# Refining a minibinder against an ArsR family regulator

The starting design was a helical minibinder of 65 residues, set against an ArsR family transcriptional regulator from Anaerolineae.

Target sequence: MTISKEEAKAISELMIAKRKEHVETAKAAQQLVKENNAIRRKLKKALKSGPHTIPQLAEETGMETVDVLWHIAAMEKYGAVIEVGMDEDEEYYTYSLAKGVKK

Starting binder: MRELLKELANRPPPREIRMVIGDFPAFRFGALESGLYSEEEVEKIVEKAKEETEKKLRELMEKYS

Backbone model:
Amino acid sequence: MTISKEEAKAISELMIAKRKEHVETAKAAQQLVKENNAIRRKLKKALKSGPHTIPQLAEETGMETVDVLWHIAAMEKYGAVIEVGMDEDEEYYTYSLAKGVKK
Amino acid sequence: MRELLKELANRPPPREIRMVIGDFPAFRFGALESGLYSEEEVEKIVEKAKEETEKKLRELMEKYS
């Protein structure tokens, strides 16, 4: 089965149109990266002074505990944050920057 | 999903639960970054991933309850 020159051109034009149609999702991805980086910089700055619990991070950054939890969990999964202990009441884990992590 | 995360934020979630939580942001980013989907299609992909993630989180919460 061979496709004609006209069919090959139509397929190429469809692919180009599809990429143009979705340029806004690529732009949204860039914006998401910027927003996440800003949030994680706040969390890293707070963690520079020592171990913190999720509620302490929320208080210092003005973030909701839910948002802190999911960013800390993501940072832990990818090696930027480590669990180092529990607070004095053993109610919450404390988290620190992993060794060698920079802003 | 947000209500479930509020519950988890009020207690120390085990590492296994945190690993599932930590994977969640990647679904939206991966769909957006691919350039293959419209915003509407990305929202559908993310909603399905939320449902699957919420199911897994509930199973793990029962395991550790």

Nothing was measured in a laboratory: every structure and every effect on binding was a model's prediction.

The binder's first helix lay across the target's Thr65, Val66, Leu69 and Trp70. The following loop passed the target's Glu91 and Tyr93. The second helix formed salt bridges to the target's Glu76, Lys77 and Glu83, covered Trp70, and continued to a nonpolar patch around Ala29, Leu32 and Val33. A second loop then made backbone hydrogen bonds with the target's His22.

## The loops and the helix between them

The first step made one change to the binder: S38K, in the second loop. The predicted outcome for binding was a decline. Ser38 had made a backbone hydrogen bond with the target's His22, whereas the lysine variant could not be placed reliably. A long, charged side chain may have suited this turn poorly, and serine stayed.

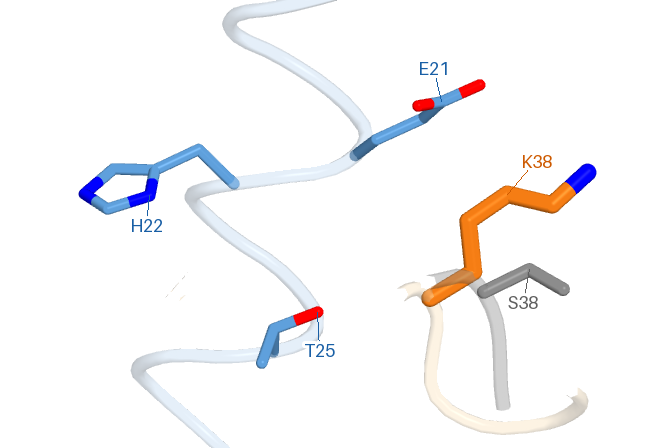
S38K is shown near the target's Glu21, His22 and Thr25, with the old side chain gray, the new one orange and target residues blue. Throughout, dashed lines are the polar contacts of just the one model drawn; some don't hold up in repeat predictions, and the text doesn't count them.

Bearing F29M in its second helix, the binder was predicted to bind less strongly. Phe29 had rested against the target's Ala29, Leu32 and Val33. Methionine is also nonpolar, but it left the binder's position too uncertain to show what had changed. The starting design remained the current lead.

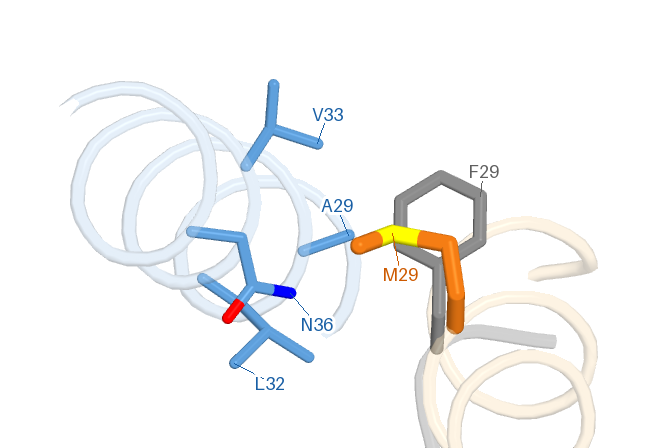
F29M is shown with the target's Ala29, Leu32, Val33 and Asn36.

With P13V in the binder's first loop, the target was expected to be held more tightly. Pro13 had only grazed the target's Leu69 and Tyr93, while valine settled against Leu69. Its branched hydrocarbon side chain probably made a better partner for the leucine. This variant became the current lead.

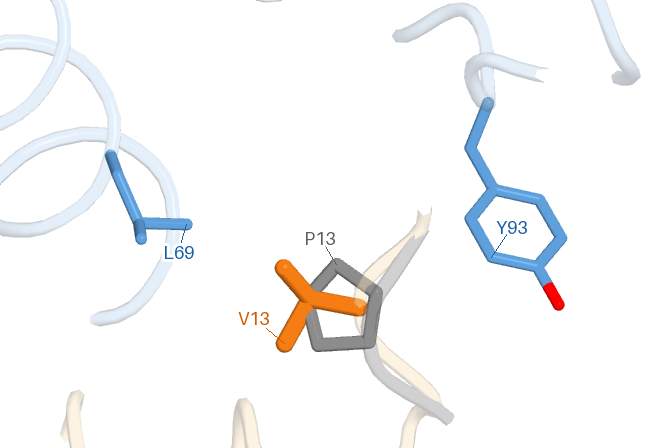
P13V is shown beside the target's Leu69 and Tyr93.

The neighboring mutation, P12I, left predicted binding about the same. The binder's Pro12 had lain against the target's Glu91 and Tyr93, and isoleucine kept both while also reaching Met86. The added contact brought no clear benefit, so proline was retained.

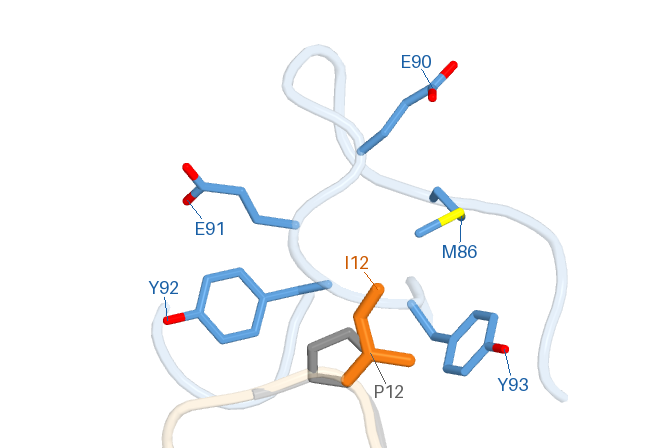
P12I is shown among the target's Met86, Glu90, Glu91, Tyr92 and Tyr93.

Carrying F29A, the binder had roughly unchanged computed affinity. In the current lead, Phe29 met the target's Ala29 and Val33; alanine merely brushed Ala29 and Leu32. The ring therefore seemed dispensable, and its loss alone could hardly explain the earlier methionine result. The mutation was not kept.

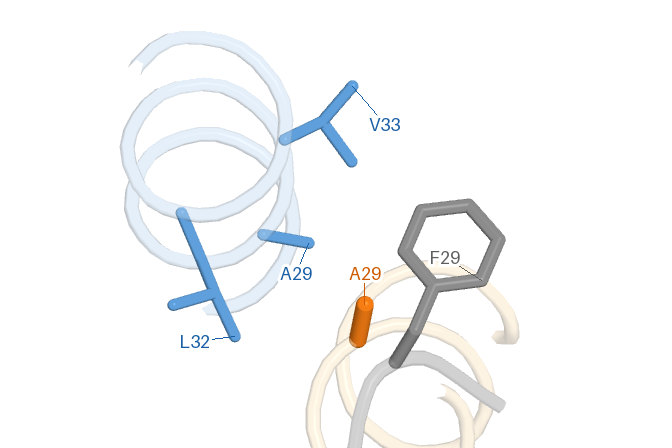
F29A is shown facing the target's Ala29, Leu32 and Val33.

With M19I in the binder's second helix, the target was predicted to be held about as tightly. Met19 had stretched along the target's Glu76 and Lys77, and isoleucine made no lasting contact. That packing apparently contributed little, though methionine stayed.

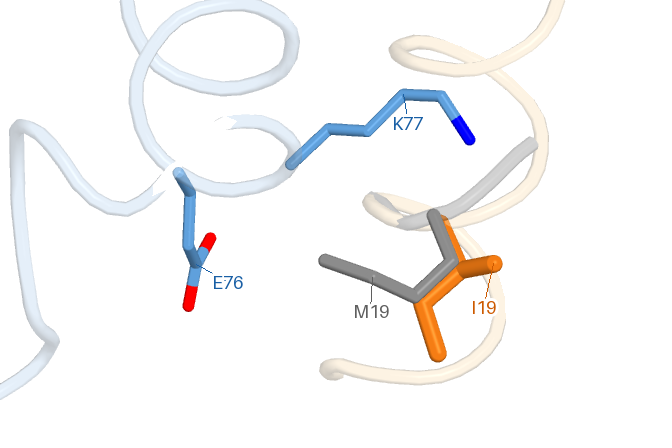
M19I is shown near the target's Glu76 and Lys77.

The next step combined R11Q, V13P and F29E. The modelled outcome was a large decline in binding. The binder's Arg11 had skimmed the target's Tyr92, Val13 had met Leu69, and Phe29 had covered Ala29 and Val33. The variant had no dependable placement and was dropped. Undoing the valine gain and putting a charge by a nonpolar patch were both plausible causes.

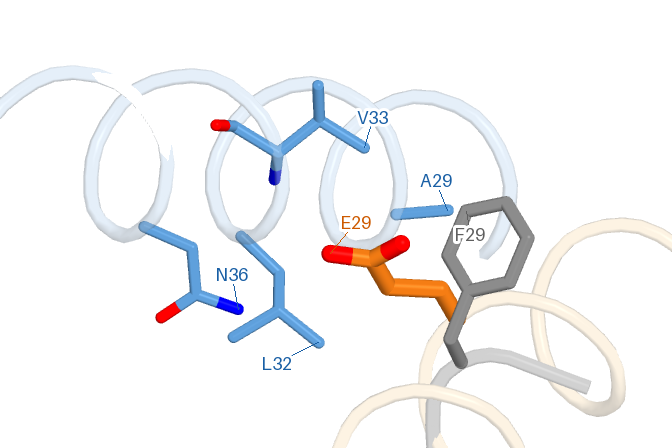
F29E is shown by the target's Ala29, Leu32, Val33 and Asn36, with the variant laid onto the earlier design's pose.

Bearing R15T, L36V and S38L, the binder was predicted to bind far less strongly. Arg15, in the second helix, had formed a salt bridge with the target's Glu76. In the second loop, Leu36 had lacked a steady partner and Ser38 had touched the target's Glu21. No convincing complex emerged, and the set was discarded. Losing the charge pair may have mattered, but it was not tested alone.

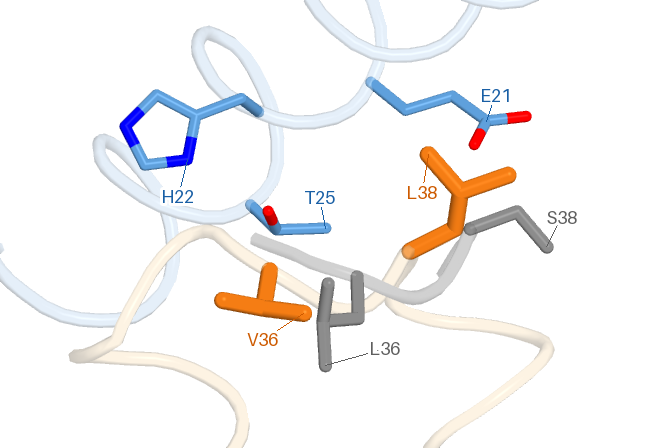
S38L and L36V are shown near the target's Glu21, His22 and Thr25, with the variant overlaid on the earlier design's pose.

## Around the target's Trp70, Lys77 and Tyr78

With A26M in the binder's second helix, the target was expected to be held more tightly. Ala26 had scarcely reached the target's Tyr78, whereas methionine lay against it. The longer, flexible side chain probably closed a gap beside the aromatic ring. A26M joined the current lead.

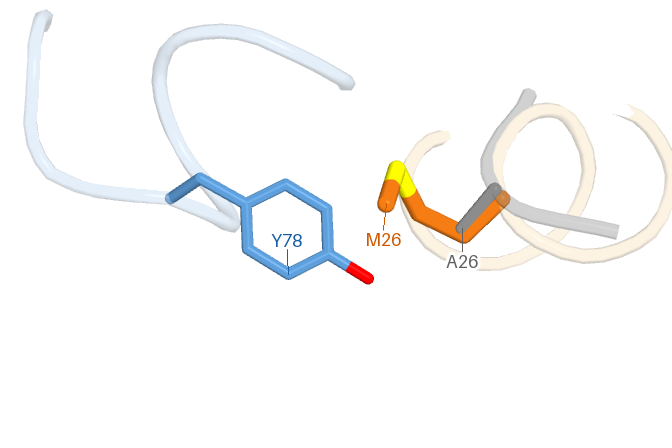
A26M is shown beside the target's Tyr78.

R11N, P14I and P25M were then introduced together, and predicted binding fell steeply. The binder's Arg11 and Pro14 had made only glancing contact with the target's Tyr92 and Tyr93, respectively, while Pro25 in the second helix had rested on Trp70. The variant could not be positioned with confidence, leaving the cause unresolved, and it was set aside.

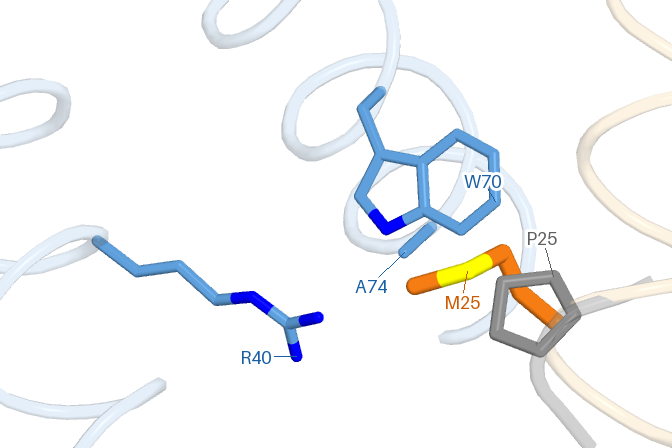
P25M is shown with the target's Arg40, Trp70 and Ala74.

Carrying D23A in its second helix, the binder was predicted to bind more strongly. Asp23 had lain against the target's Lys77 in a salt bridge. Alanine only grazed Lys77 and Tyr78, and the binder's Pro25 also lost contact with the target's Trp70. These contacts did not explain the gain; alanine's preference for helices, or its lower cost of shedding water, might. The mutation was carried forward.

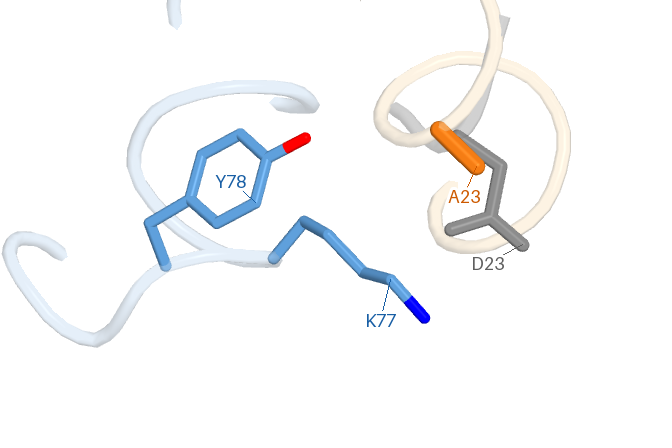
D23A is shown next to the target's Lys77 and Tyr78.

## The flanks and middle of the interface

Another step brought together P12K, E33L and Y37K. The computed outcome for binding was a decline. Lys12 kept proline's contacts with the target's Met86 and Tyr93 and made hydrogen bonds to the backbone of Glu90 and Glu91. The binder's Leu33 had no steady partner, and Lys37, like the tyrosine before it, only skimmed the target near Thr25. Elsewhere, the binder's Met1 and Leu5 left the target's Trp70, and Phe29 left Ala29. Those losses may have outweighed the new bonds, and the current lead stood.

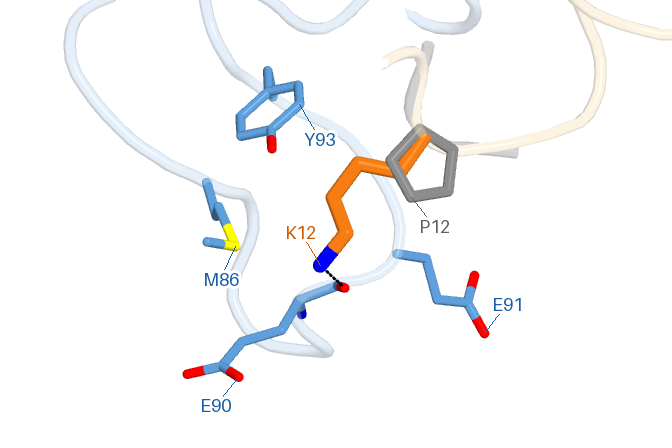
P12K is shown among the target's Met86, Glu90, Glu91 and Tyr93.

With L32Y, E33Y and L36F, the target was expected to be held much more weakly. The binder's Leu32, late in the second helix, had nestled against the target's Thr25, Ala28 and Ala29, with a backbone hydrogen bond to Thr25. Neither new tyrosine held a contact, and Phe36 only brushed the target's His22. The binder's Ser38 gained a backbone bond to His22, but Met26 and Arg28 parted from the target's Tyr78 and Leu32. The rings may together have been too bulky here, and none was kept.

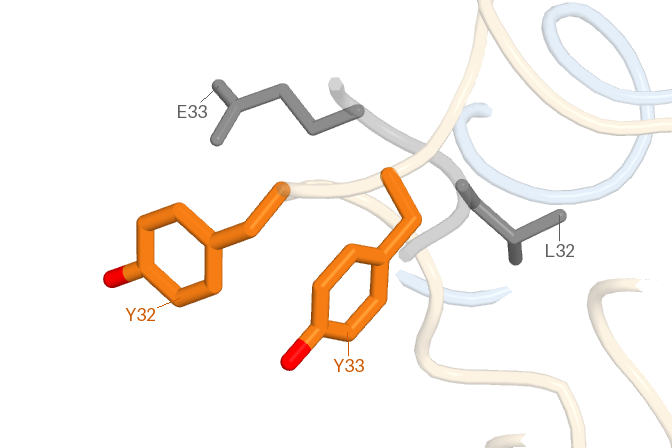
L32Y and E33Y are shown with the old binder laid onto the new pose, where no target residue is close enough to be drawn.

The single mutation P25I, in the second helix, produced no clear change in predicted binding. Pro25 had no steady contact in the current lead, while isoleucine reached the target's Trp70 and Ala74. The binder's Met26 and Tyr37 also gained contacts, but its Met1, Met19 and Arg28 lost some. Gains and losses perhaps cancelled, and the mutation was not adopted at this step.

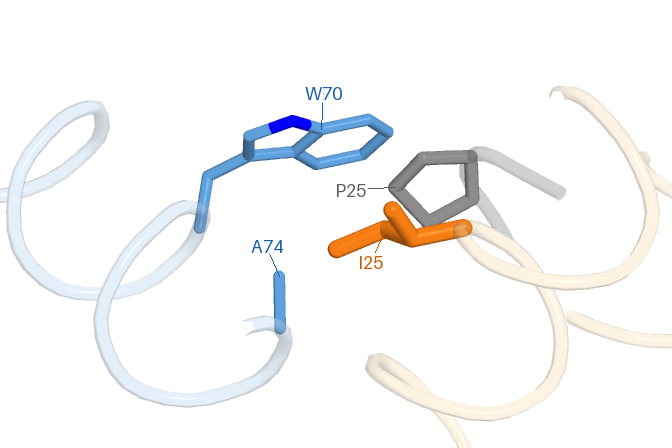
P25I is shown beside the target's Trp70 and Ala74.

Bearing E33L alone, the binder was predicted to bind far less strongly. Glu33, near the end of the second helix, had lightly touched the target's His22, Thr25 and Ala29. Leucine settled on Ala29, and the binder's Pro25 regained the target's Trp70. However, the binder's Phe29 lost Ala29, and its Leu32 lost both the target's Ala28 and the hydrogen bond to Thr25. Leucine seemed to unsettle its neighbors, so glutamate stayed.

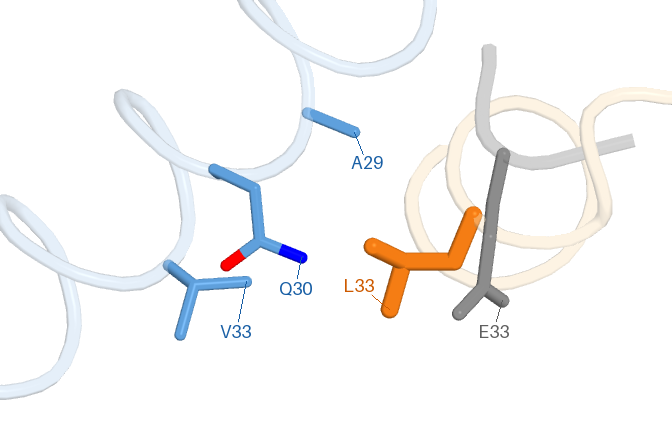
E33L is shown with the target's Ala29, Gln30 and Val33.

With P12G in the first loop, the target was modelled as being held about equally tightly. Glycine exchanged proline's packing against the target's Met86, Glu91 and Tyr93 for a hydrogen bond between its backbone and that of Glu91. The binder's Pro25 regained the target's Trp70, while Gly35 lost a backbone bond to His22. Position 12 appeared tolerant of side-chain size, and proline remained.

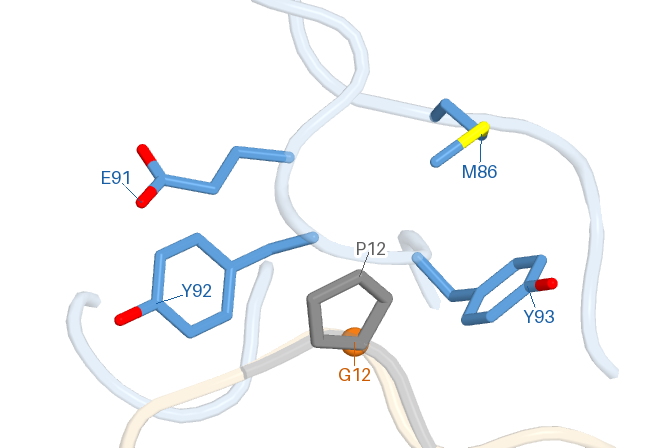
P12G is shown near the target's Met86, Glu91, Tyr92 and Tyr93.

## Contacts across the binder's helices

A9L, R18V and L32V came as a group. The predicted outcome was a large decline in binding. Ala9, in the first helix, had fitted against the target's Thr65 and Leu69. Arg18, in the second, had formed salt bridges to the target's Glu76 and Glu83 and leaned on Tyr95, while the binder's Leu32 had covered the patch around Thr25. The variant found no reliable position and was rejected. Crowding, lost charge pairing or shortened reach could each have contributed.

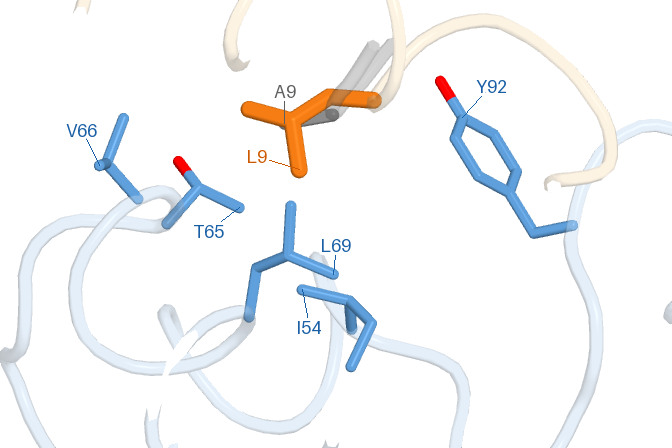
A9L is shown among the target's Ile54, Thr65, Val66, Leu69 and Tyr92.

Carrying R11Q, P25I and E39L, the binder was predicted to bind more strongly. Gln11, like arginine, only grazed the target's Glu91 and Tyr92, and Ile25 again met Trp70 and Ala74. In the third helix, Glu39 had lacked a steady partner, but leucine lay against the target's Glu24 and Thr25 and made a backbone hydrogen bond to Thr25. Other contacts shifted too, including the binder's Arg28 moving from the target's Leu32 to Trp70.

Replacing an acid near the target's Glu24 with a nonpolar side chain was chemically reasonable. Still, P25I alone had been neutral and the other mutations were never isolated, so the credit belonged to the set. All three entered the current lead.

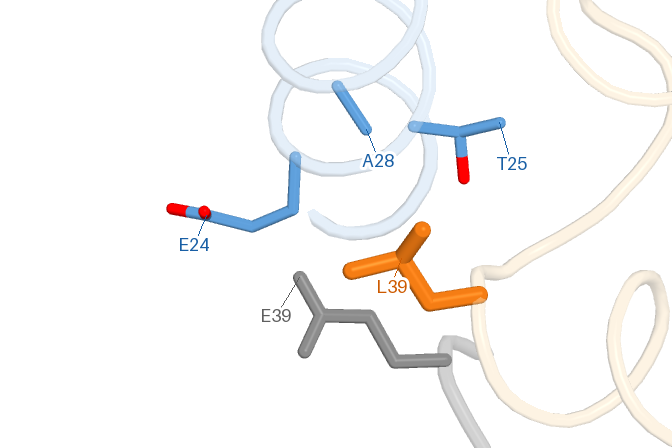
E39L is shown beside the target's Glu24, Thr25 and Ala28.

With R2E in the first helix, the target was expected to be held about as tightly. Arg2 had formed salt bridges with the target's Glu64 and Asp67 and touched Val66, while glutamate kept no steady contact. Such pairs near a helix end may be worth little when water competes for them. Arginine was retained.

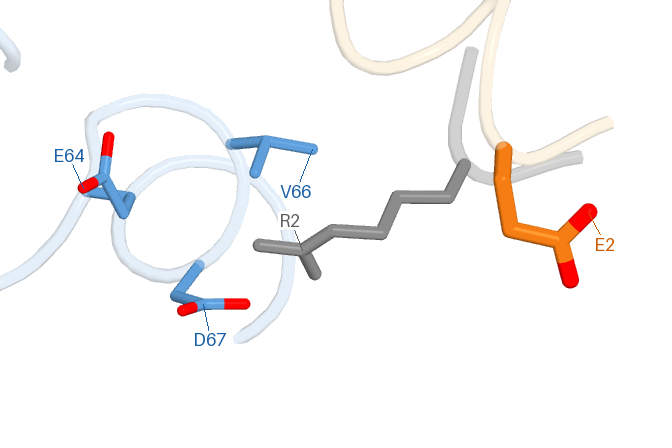
R2E is shown near the target's Glu64, Val66 and Asp67.

## The whole interface

The best design carried R11Q, P13V, D23A, P25I, A26M and E39L. Its predicted binding was far better than that of the starting design, and its interface was modelled with confidence.

Final binder: MRELLKELANQPVPREIRMVIGAFIMFRFGALESGLYSLEEVEKIVEKAKEETEKKLRELMEKYS

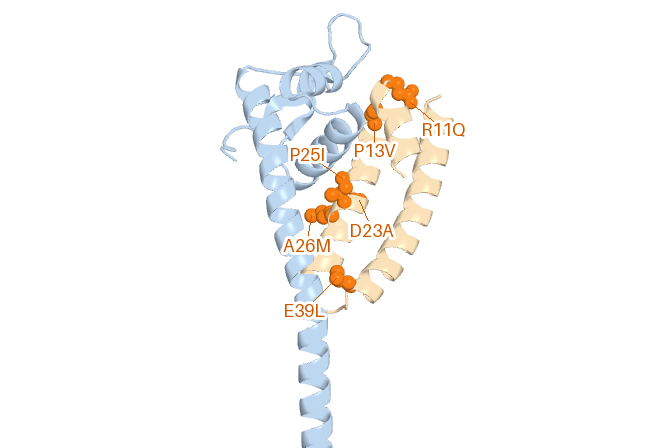
The final complex is shown with the target pale blue, the binder pale orange and the side chains that differ from the start as orange spheres.

The predictions favored nonpolar side chains of moderate size where the binder had fallen short of the target: valine at 13 for the target's Leu69, and methionine at 26 for Tyr78. They preferred alanine to aspartate at 23. As a set with Gln11, they also favored Ile25 against the target's Trp70 and Ala74, and Leu39 against Glu24 and Thr25.

They supported keeping the binder's Glu33 and, less directly because these changed only in groups, a small residue at 9, arginines at 15 and 18 for the target's acidic patch, and leucine at 32. Binder positions 2, 12 and 19 tolerated the single mutations tried, and position 29 tolerated alanine. The changes to avoid, on these predictions, were methionine at 29, leucine at 33 and lysine at 38, along with clustered aromatic rings at 32, 33 and 36 and, more tentatively, a negative charge at 29.